User: The target is the mRNA interferase MazF from Brevundimonas, possibly just one domain of it. The binder is an antibody Fv.

Target sequence: MIAVTKGDYGKVRPAVVVQSDIYADHTSVTVAMMTTTLTELDDIRITIEPDPTNGLRDTSQVLGDRVQTVRRDRIREVIGELSPQQLTAVNRALALFLGFA

Starting design: VH: EVQLQESGPSLVKPSQTLSLTCSVTGDSITYKGRSWIRKFPGNKLEYMGYIIATGRTYYHPSLKSRISITRDTSKNQYYLQLNSVTTEDTATYYCARYRYEYWGQGTSVTVSS VL: DIVLTQSPATLSVTPGDSVSLSCRASQSVDNDLHWYQQKSHESPRLLIKYVSQLHSGIPSRFSGSGSGTDFTLSINSVETEDFGMYFCQQDDWFTSTFGGGTKLEIK

Where is the site?

Reply: It spans strand residues V4, P14, R76, E77 and I79, and loops around K11, T36 and P50 to T59. Numbering runs sequentially along each chain. H: and L: mark the binder's heavy and light chains, and unprefixed residues are the target's. Nothing here is measured: every structure and every effect on binding is a model's prediction.

User: The first trial is H:G33N+H:Y58G+L:D32S. H:G33 hydrogen-bonds to R57 backbone to backbone, H:Y58 hydrogen-bonds to E77, and L:D32 pairs with R13 and touches K11. How does affinity change?

Reply: It probably drops sharply, and no reliable pose emerges. Two polar contacts are removed and a glycine may be crowded, but the blame can't be divided. The start remains the baseline.

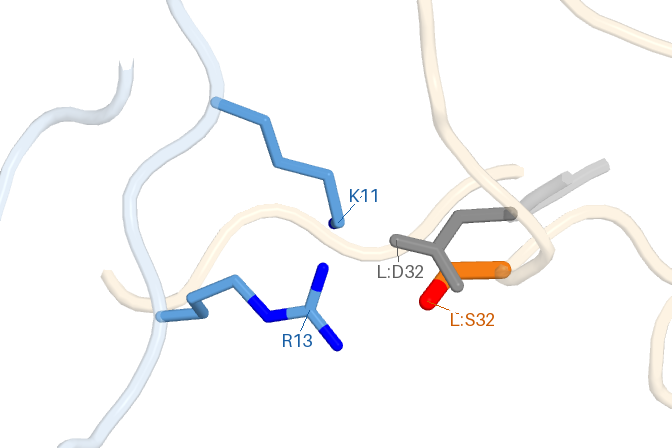
L:D32S near K11 and R13, with the old side chain gray, the new one orange and target residues blue. Each close-up shows one of several predicted models, with close polar atoms joined by dashes; the text follows the consensus of the predictions, so the two can differ.

User: H:Y31 hydrogen-bonds to E49 and rests on P50, while L:F94 lies against V12 and R76. Would H:Y31R+L:F94M hurt binding?

Reply: Yes, it's predicted to hurt. The arginine only grazes P50, and the methionine keeps V12 but loses R76. Flexible chains may replace those rings poorly.

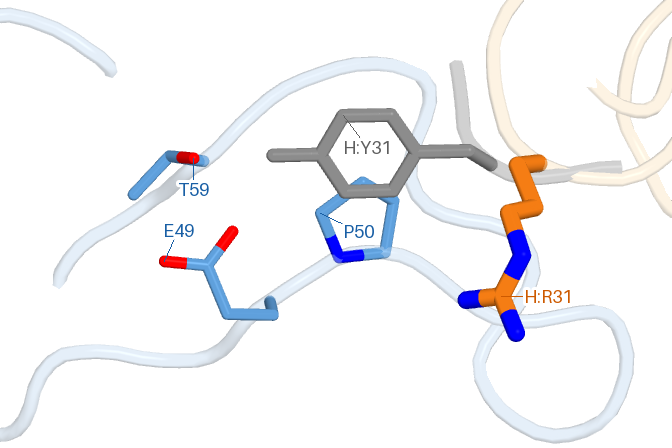
H:Y31R with E49, P50 and T59.

User: L:D30 forms a salt bridge with R13. Would L:D30A bind better or worse than the baseline?

Reply: Neither; it's predicted to be about the same. Alanine touches Y9 instead, so the bridge seems dispensable. The baseline stays.

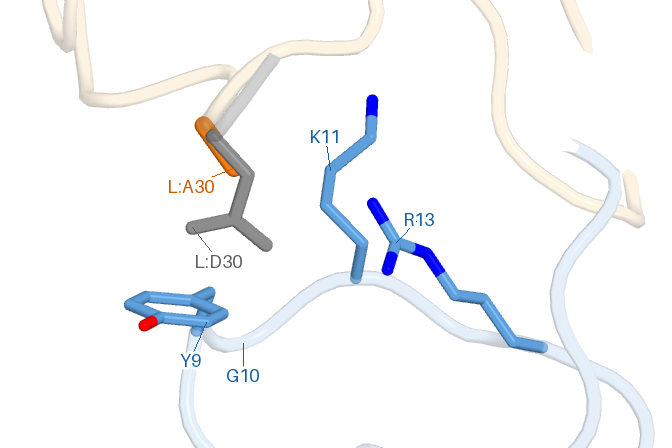
L:D30A with Y9, G10, K11 and R13.

User: What does H:Y31G alone do to affinity, given the tyrosine's contacts with E49 and P50?

Reply: It probably raises it, and this becomes the baseline. Glycine only brushes P50 and L56, but H:A53 and H:T54 now reach P52. Removing the ring may let the neighbouring loop settle against the target.

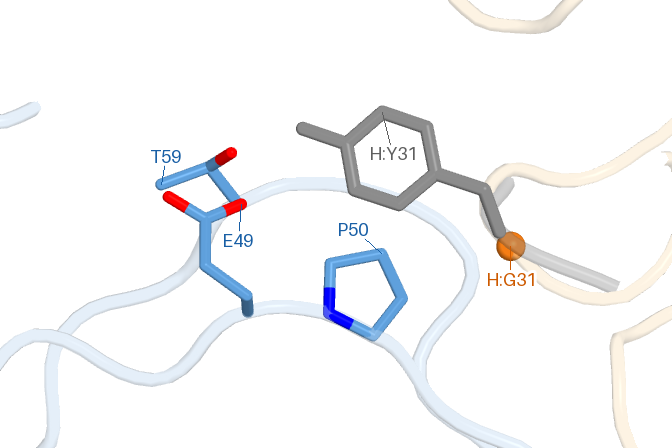
H:Y31G with E49, P50 and T59.

User: H:Y50 lies against R57 and hydrogen-bonds to it; L:D30 contacts Y9 and R13. Would H:Y50M+L:D30K hurt?

Reply: No, likely no real effect, so the baseline holds. Methionine still leans on R57, and lysine hydrogen-bonds to the Y9 backbone. Even a charge reversal seems tolerable at L:30.

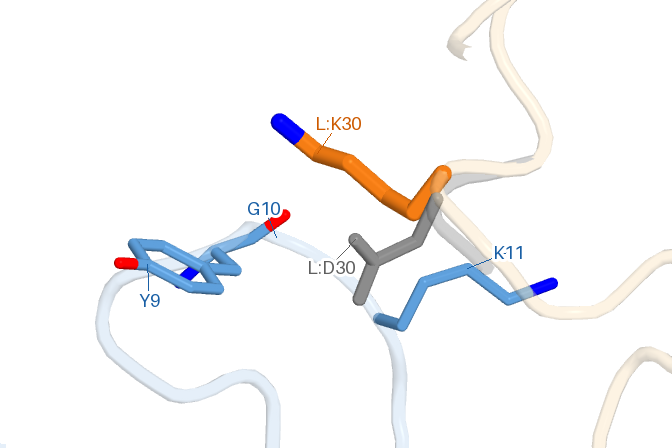
L:D30K with Y9, G10 and K11, the old binder laid onto the new pose.

User: H:G31 skims P50 and L56, and L:F94 covers V12 and R76. Is H:G31K+L:F94N better or worse?

Reply: Far worse than the baseline, by prediction. Lysine hardly meets P50, asparagine hardly meets R76, and H:A53 loses P52. Losing the ring's nonpolar surface and filling the glycine's space could both matter.

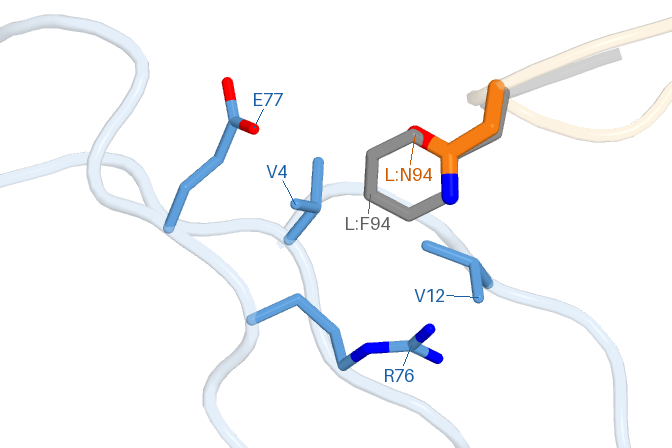
L:F94N with V4, V12, R76 and E77.

User: L:W93 touches V4, V12, P14, L56, R57 and I79, and makes a backbone hydrogen bond with V12. L:F94 sits on V12 and R76. How does L:W93P+L:F94Y change affinity?

Reply: It probably lowers it greatly, leaving no trustworthy pose. Proline lacks both the broad ring and a backbone NH, a plausible cause, though this pair doesn't separate the swaps.

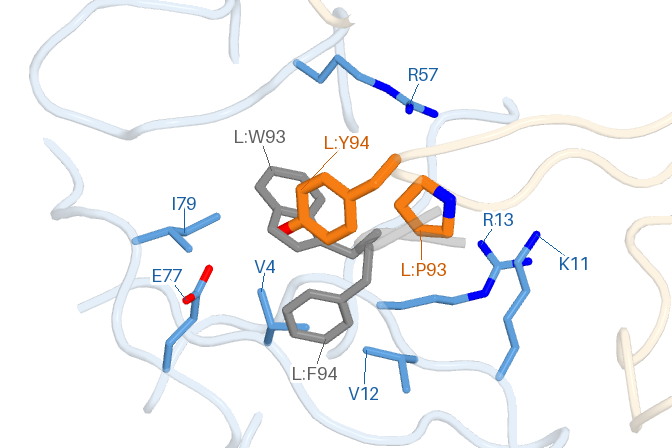
L:W93P+L:F94Y with V4, K11, V12, R13, R57, E77 and I79.

User: Would H:G31N hurt, where glycine makes only faint contact with P50 and L56?

Reply: Yes, it's predicted to hurt badly. Asparagine gains nothing, while H:K32 loses packing on D58, H:A53 on P52 and L:Y50 on T36. A side chain here seems to disturb how the whole binder sits.

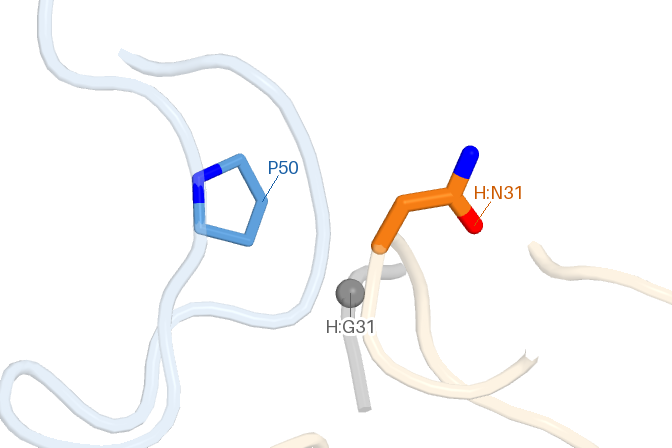
H:G31N beside P50.

User: Would L:W93I, replacing the tryptophan on the patch around V4, P14 and I79, bind better or worse?

Reply: Much worse, the prediction says, with no dependable pose. Being hydrophobic apparently isn't enough; isoleucine is probably too small to span the patch.

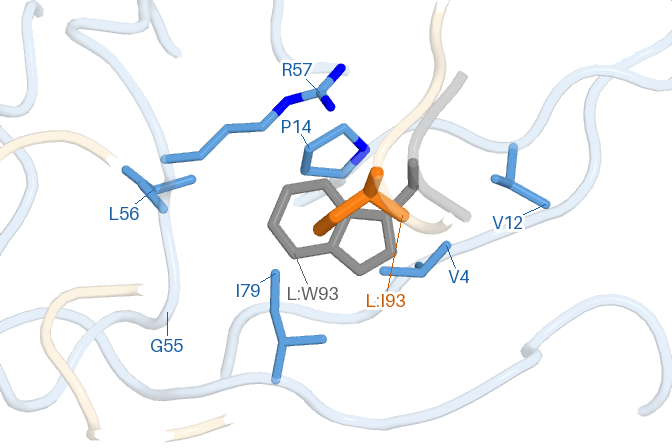
L:W93I with V4, V12, P14, G55, L56, R57 and I79.

User: And how does L:W93Q affect affinity at that same patch?

Reply: It probably falls steeply, again without a credible pose. Glutamine offers a polar amide to largely nonpolar neighbours. Both single swaps suggest the large, flat indole is the anchor.

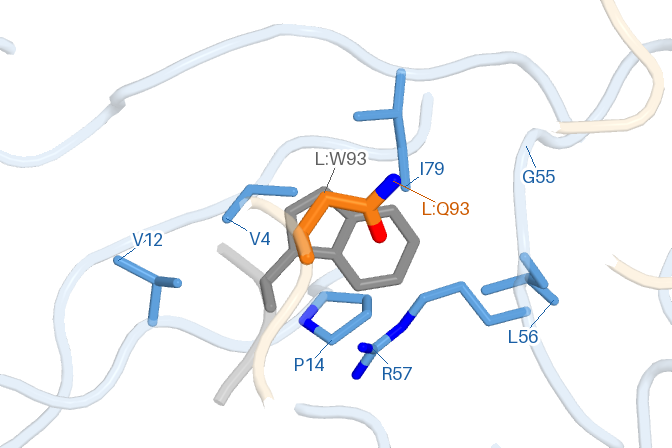
L:W93Q with V4, V12, P14, G55, L56, R57 and I79.

User: H:G31 skims P50 and L56. H:Y50 and H:Y98 both flank and hydrogen-bond to R57, and H:Y98 also touches D58. Would H:G31D+H:Y50N+H:Y98W hurt?

Reply: Yes, a large loss is expected. Tryptophan keeps R57 and D58, but asparagine scarcely reaches R57, and L:D91 loses its salt bridge there. Aspartate just grazes P50, and H:A53 again leaves P52. Poorer enclosure of R57 and a filled H:31 are both plausible causes.

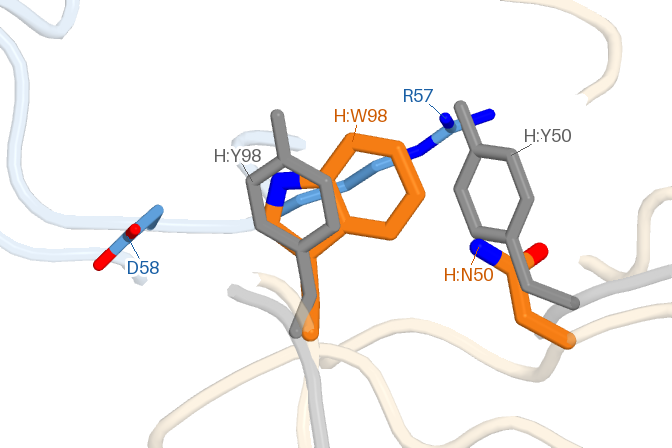
H:Y98W+H:Y50N with R57 and D58.

User: H:I52 rests on G55, and L:F94 on V12 and R76. How does H:I52V+L:F94Y compare with the baseline?

Reply: Better, as modelled, and both swaps carry forward. Valine touches R57, while tyrosine keeps the old contacts, adds V4 and hydrogen-bonds to E77. A hydroxyl suits that carboxylate, though either swap could supply the gain. It also makes proline the likelier culprit in L:W93P+L:F94Y.

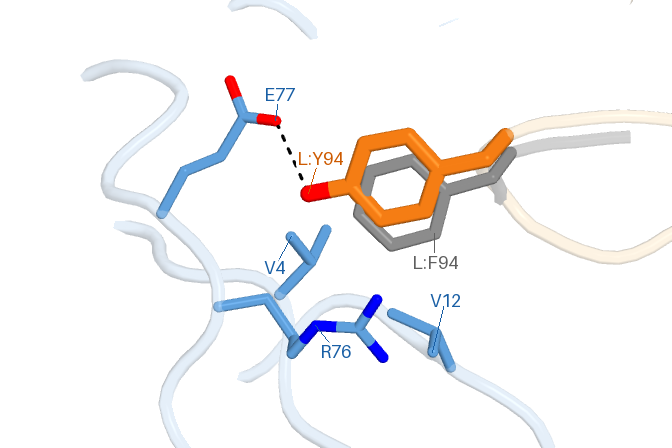
L:F94Y with V4, V12, R76 and E77.

User: H:Y98 contacts R57 and D58, and L:Q90 hydrogen-bonds to K11. What does H:Y98D+L:Q90E do to affinity?

Reply: It probably leaves it unchanged, so neither swap is kept. The new acids form salt bridges with R57 and K11, while H:Y50 loses its hydrogen bond to R57. Burying charges costs hydration, which may cancel the benefit.

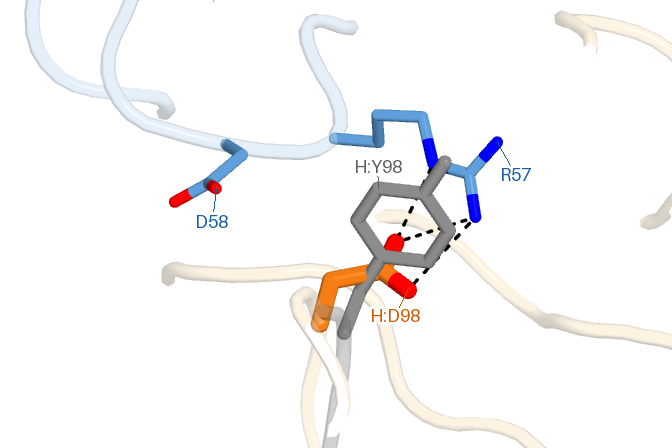
H:Y98D with R57 and D58.

User: H:T30 lightly touches P50, D51 and P52, H:Y98 contacts R57 and D58, and H:R99 sits close to R57. Would H:T30S+H:Y98I+H:R99P hurt?

Reply: No, it should help, actually, and this is the new baseline. Serine keeps the same light contacts, isoleucine lies against R57, and proline meets D58. Relieving repulsion between the two arginines is a likely contributor, although no swap is isolated.

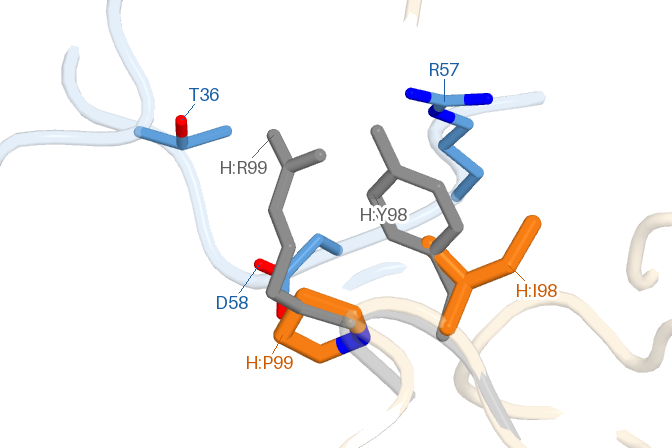
H:Y98I+H:R99P with T36, R57 and D58.

User: H:S30 brushes P50 to P52, and H:A53 rests on D51 and P52. L:D91 pairs with R57 and bonds to K11 through its backbone. Is H:S30V+H:A53I+L:D91E better or worse?

Reply: It's predicted to be worse. Valine makes no lasting contact, isoleucine adds G55, and glutamate keeps both interactions, but L:D32 loses a salt bridge with K11. The extra bulk may shift the fit; the contacts don't settle it.

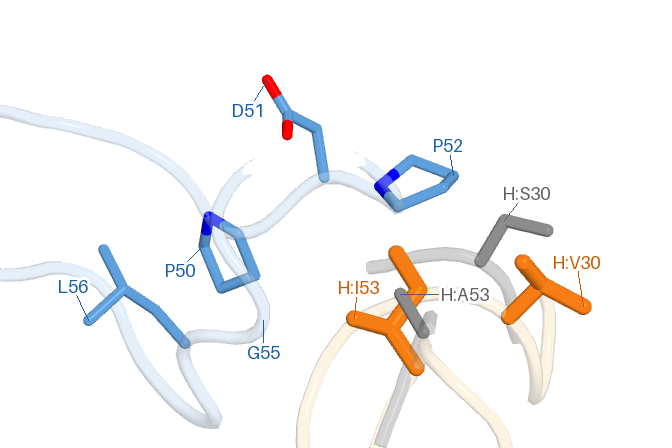
H:A53I+H:S30V with P50, D51, P52, G55 and L56.

User: H:T54 leans on P52. How does H:T54S change affinity?

Reply: It probably makes no difference. Serine still touches P52, so the methyl group seems unimportant. The baseline keeps threonine.

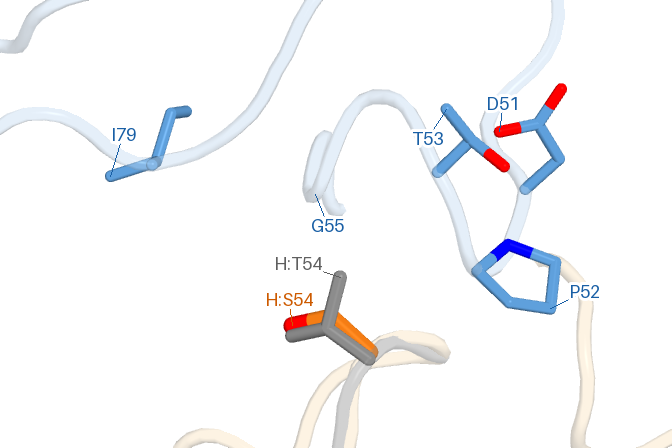
H:T54S with D51, P52, T53, G55 and I79.

User: H:G33 bonds to the R57 backbone, H:R56 pairs with E77, and L:Y94 contacts V4, V12, R76 and E77. Would H:G33K+H:R56G+L:Y94H hurt?

Reply: Yes, severely by prediction, and no pose can be trusted. Both trials that replace H:G33 end this way, hinting at a lack of room, but both also remove a partner of E77.

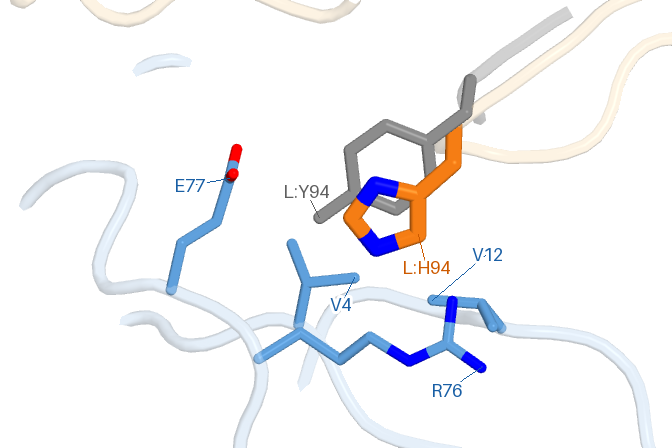
L:Y94H with V4, V12, R76 and E77.

User: H:I98 lies against R57, L:D91 holds R57 and K11, and L:Y94 reaches from V4 to E77. Would H:I98Q+L:D91Y+L:Y94W bind better or worse?

Reply: Worse than the baseline, as computed. Glutamine only grazes R57 and D58. Tyrosine touches R57 but gives up the salt bridge and the K11 bond, while tryptophan keeps its hydrogen bond to E77 but loses V4. A looser hold on R57 may explain it.

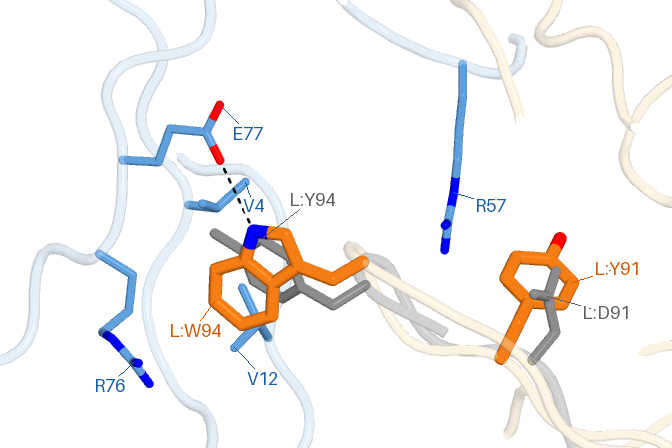
L:Y94W+L:D91Y with V4, V12, R57, R76 and E77.

User: Which design is best overall?

Reply: The one carrying H:T30S+H:Y31G+H:I52V+H:Y98I+H:R99P+L:F94Y. It is predicted to bind far better than the start, with a confidently modelled interface.

Final design: VH: EVQLQESGPSLVKPSQTLSLTCSVTGDSISGKGRSWIRKFPGNKLEYMGYIVATGRTYYHPSLKSRISITRDTSKNQYYLQLNSVTTEDTATYYCARIPYEYWGQGTSVTVSS VL: DIVLTQSPATLSVTPGDSVSLSCRASQSVDNDLHWYQQKSHESPRLLIKYVSQLHSGIPSRFSGSGSGTDFTLSINSVETEDFGMYFCQQDDWYTSTFGGGTKLEIK

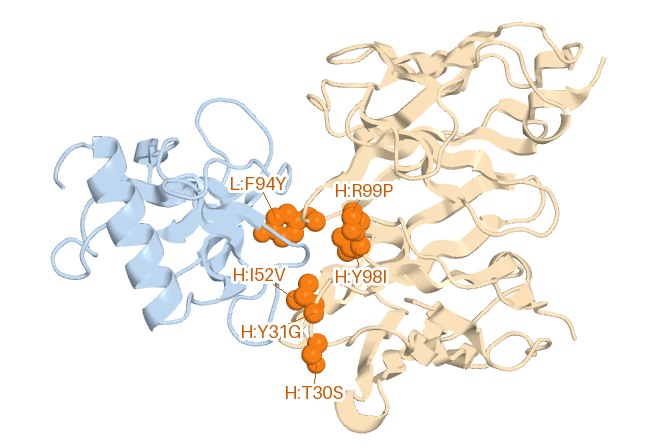
The whole final complex, target pale blue and binder pale orange, with side chains that differ from the start as orange spheres.

User: What does this target want from a binder?

Reply: The predictions favor tryptophan at L:93, covering V4, P14, L56, R57 and I79, and tyrosine beside it at L:94, touching V12 and R76 and hydrogen-bonding to E77. H:R56 and H:Y58 also engage E77, though neither is tested alone.

R57 is the other hub. The best design gives it an acid at L:91, a backbone partner at H:G33, and packing from H:Y50, H:V52 and H:I98, with proline replacing the nearby positive charge at H:99. Around it, H:K32 pairs with D58 and L:D32 with K11. Glycine is favored at H:31, apparently letting H:A53 and H:T54 reach P52. L:30 looks tolerant, and serine serves as well as threonine at H:54.

The predictions argue against shrinking L:W93 or restoring a side chain at H:31 and, less directly, against replacing H:G33 or losing the ring at L:94 or the acid at L:91. Extra salt bridges don't necessarily improve predicted binding.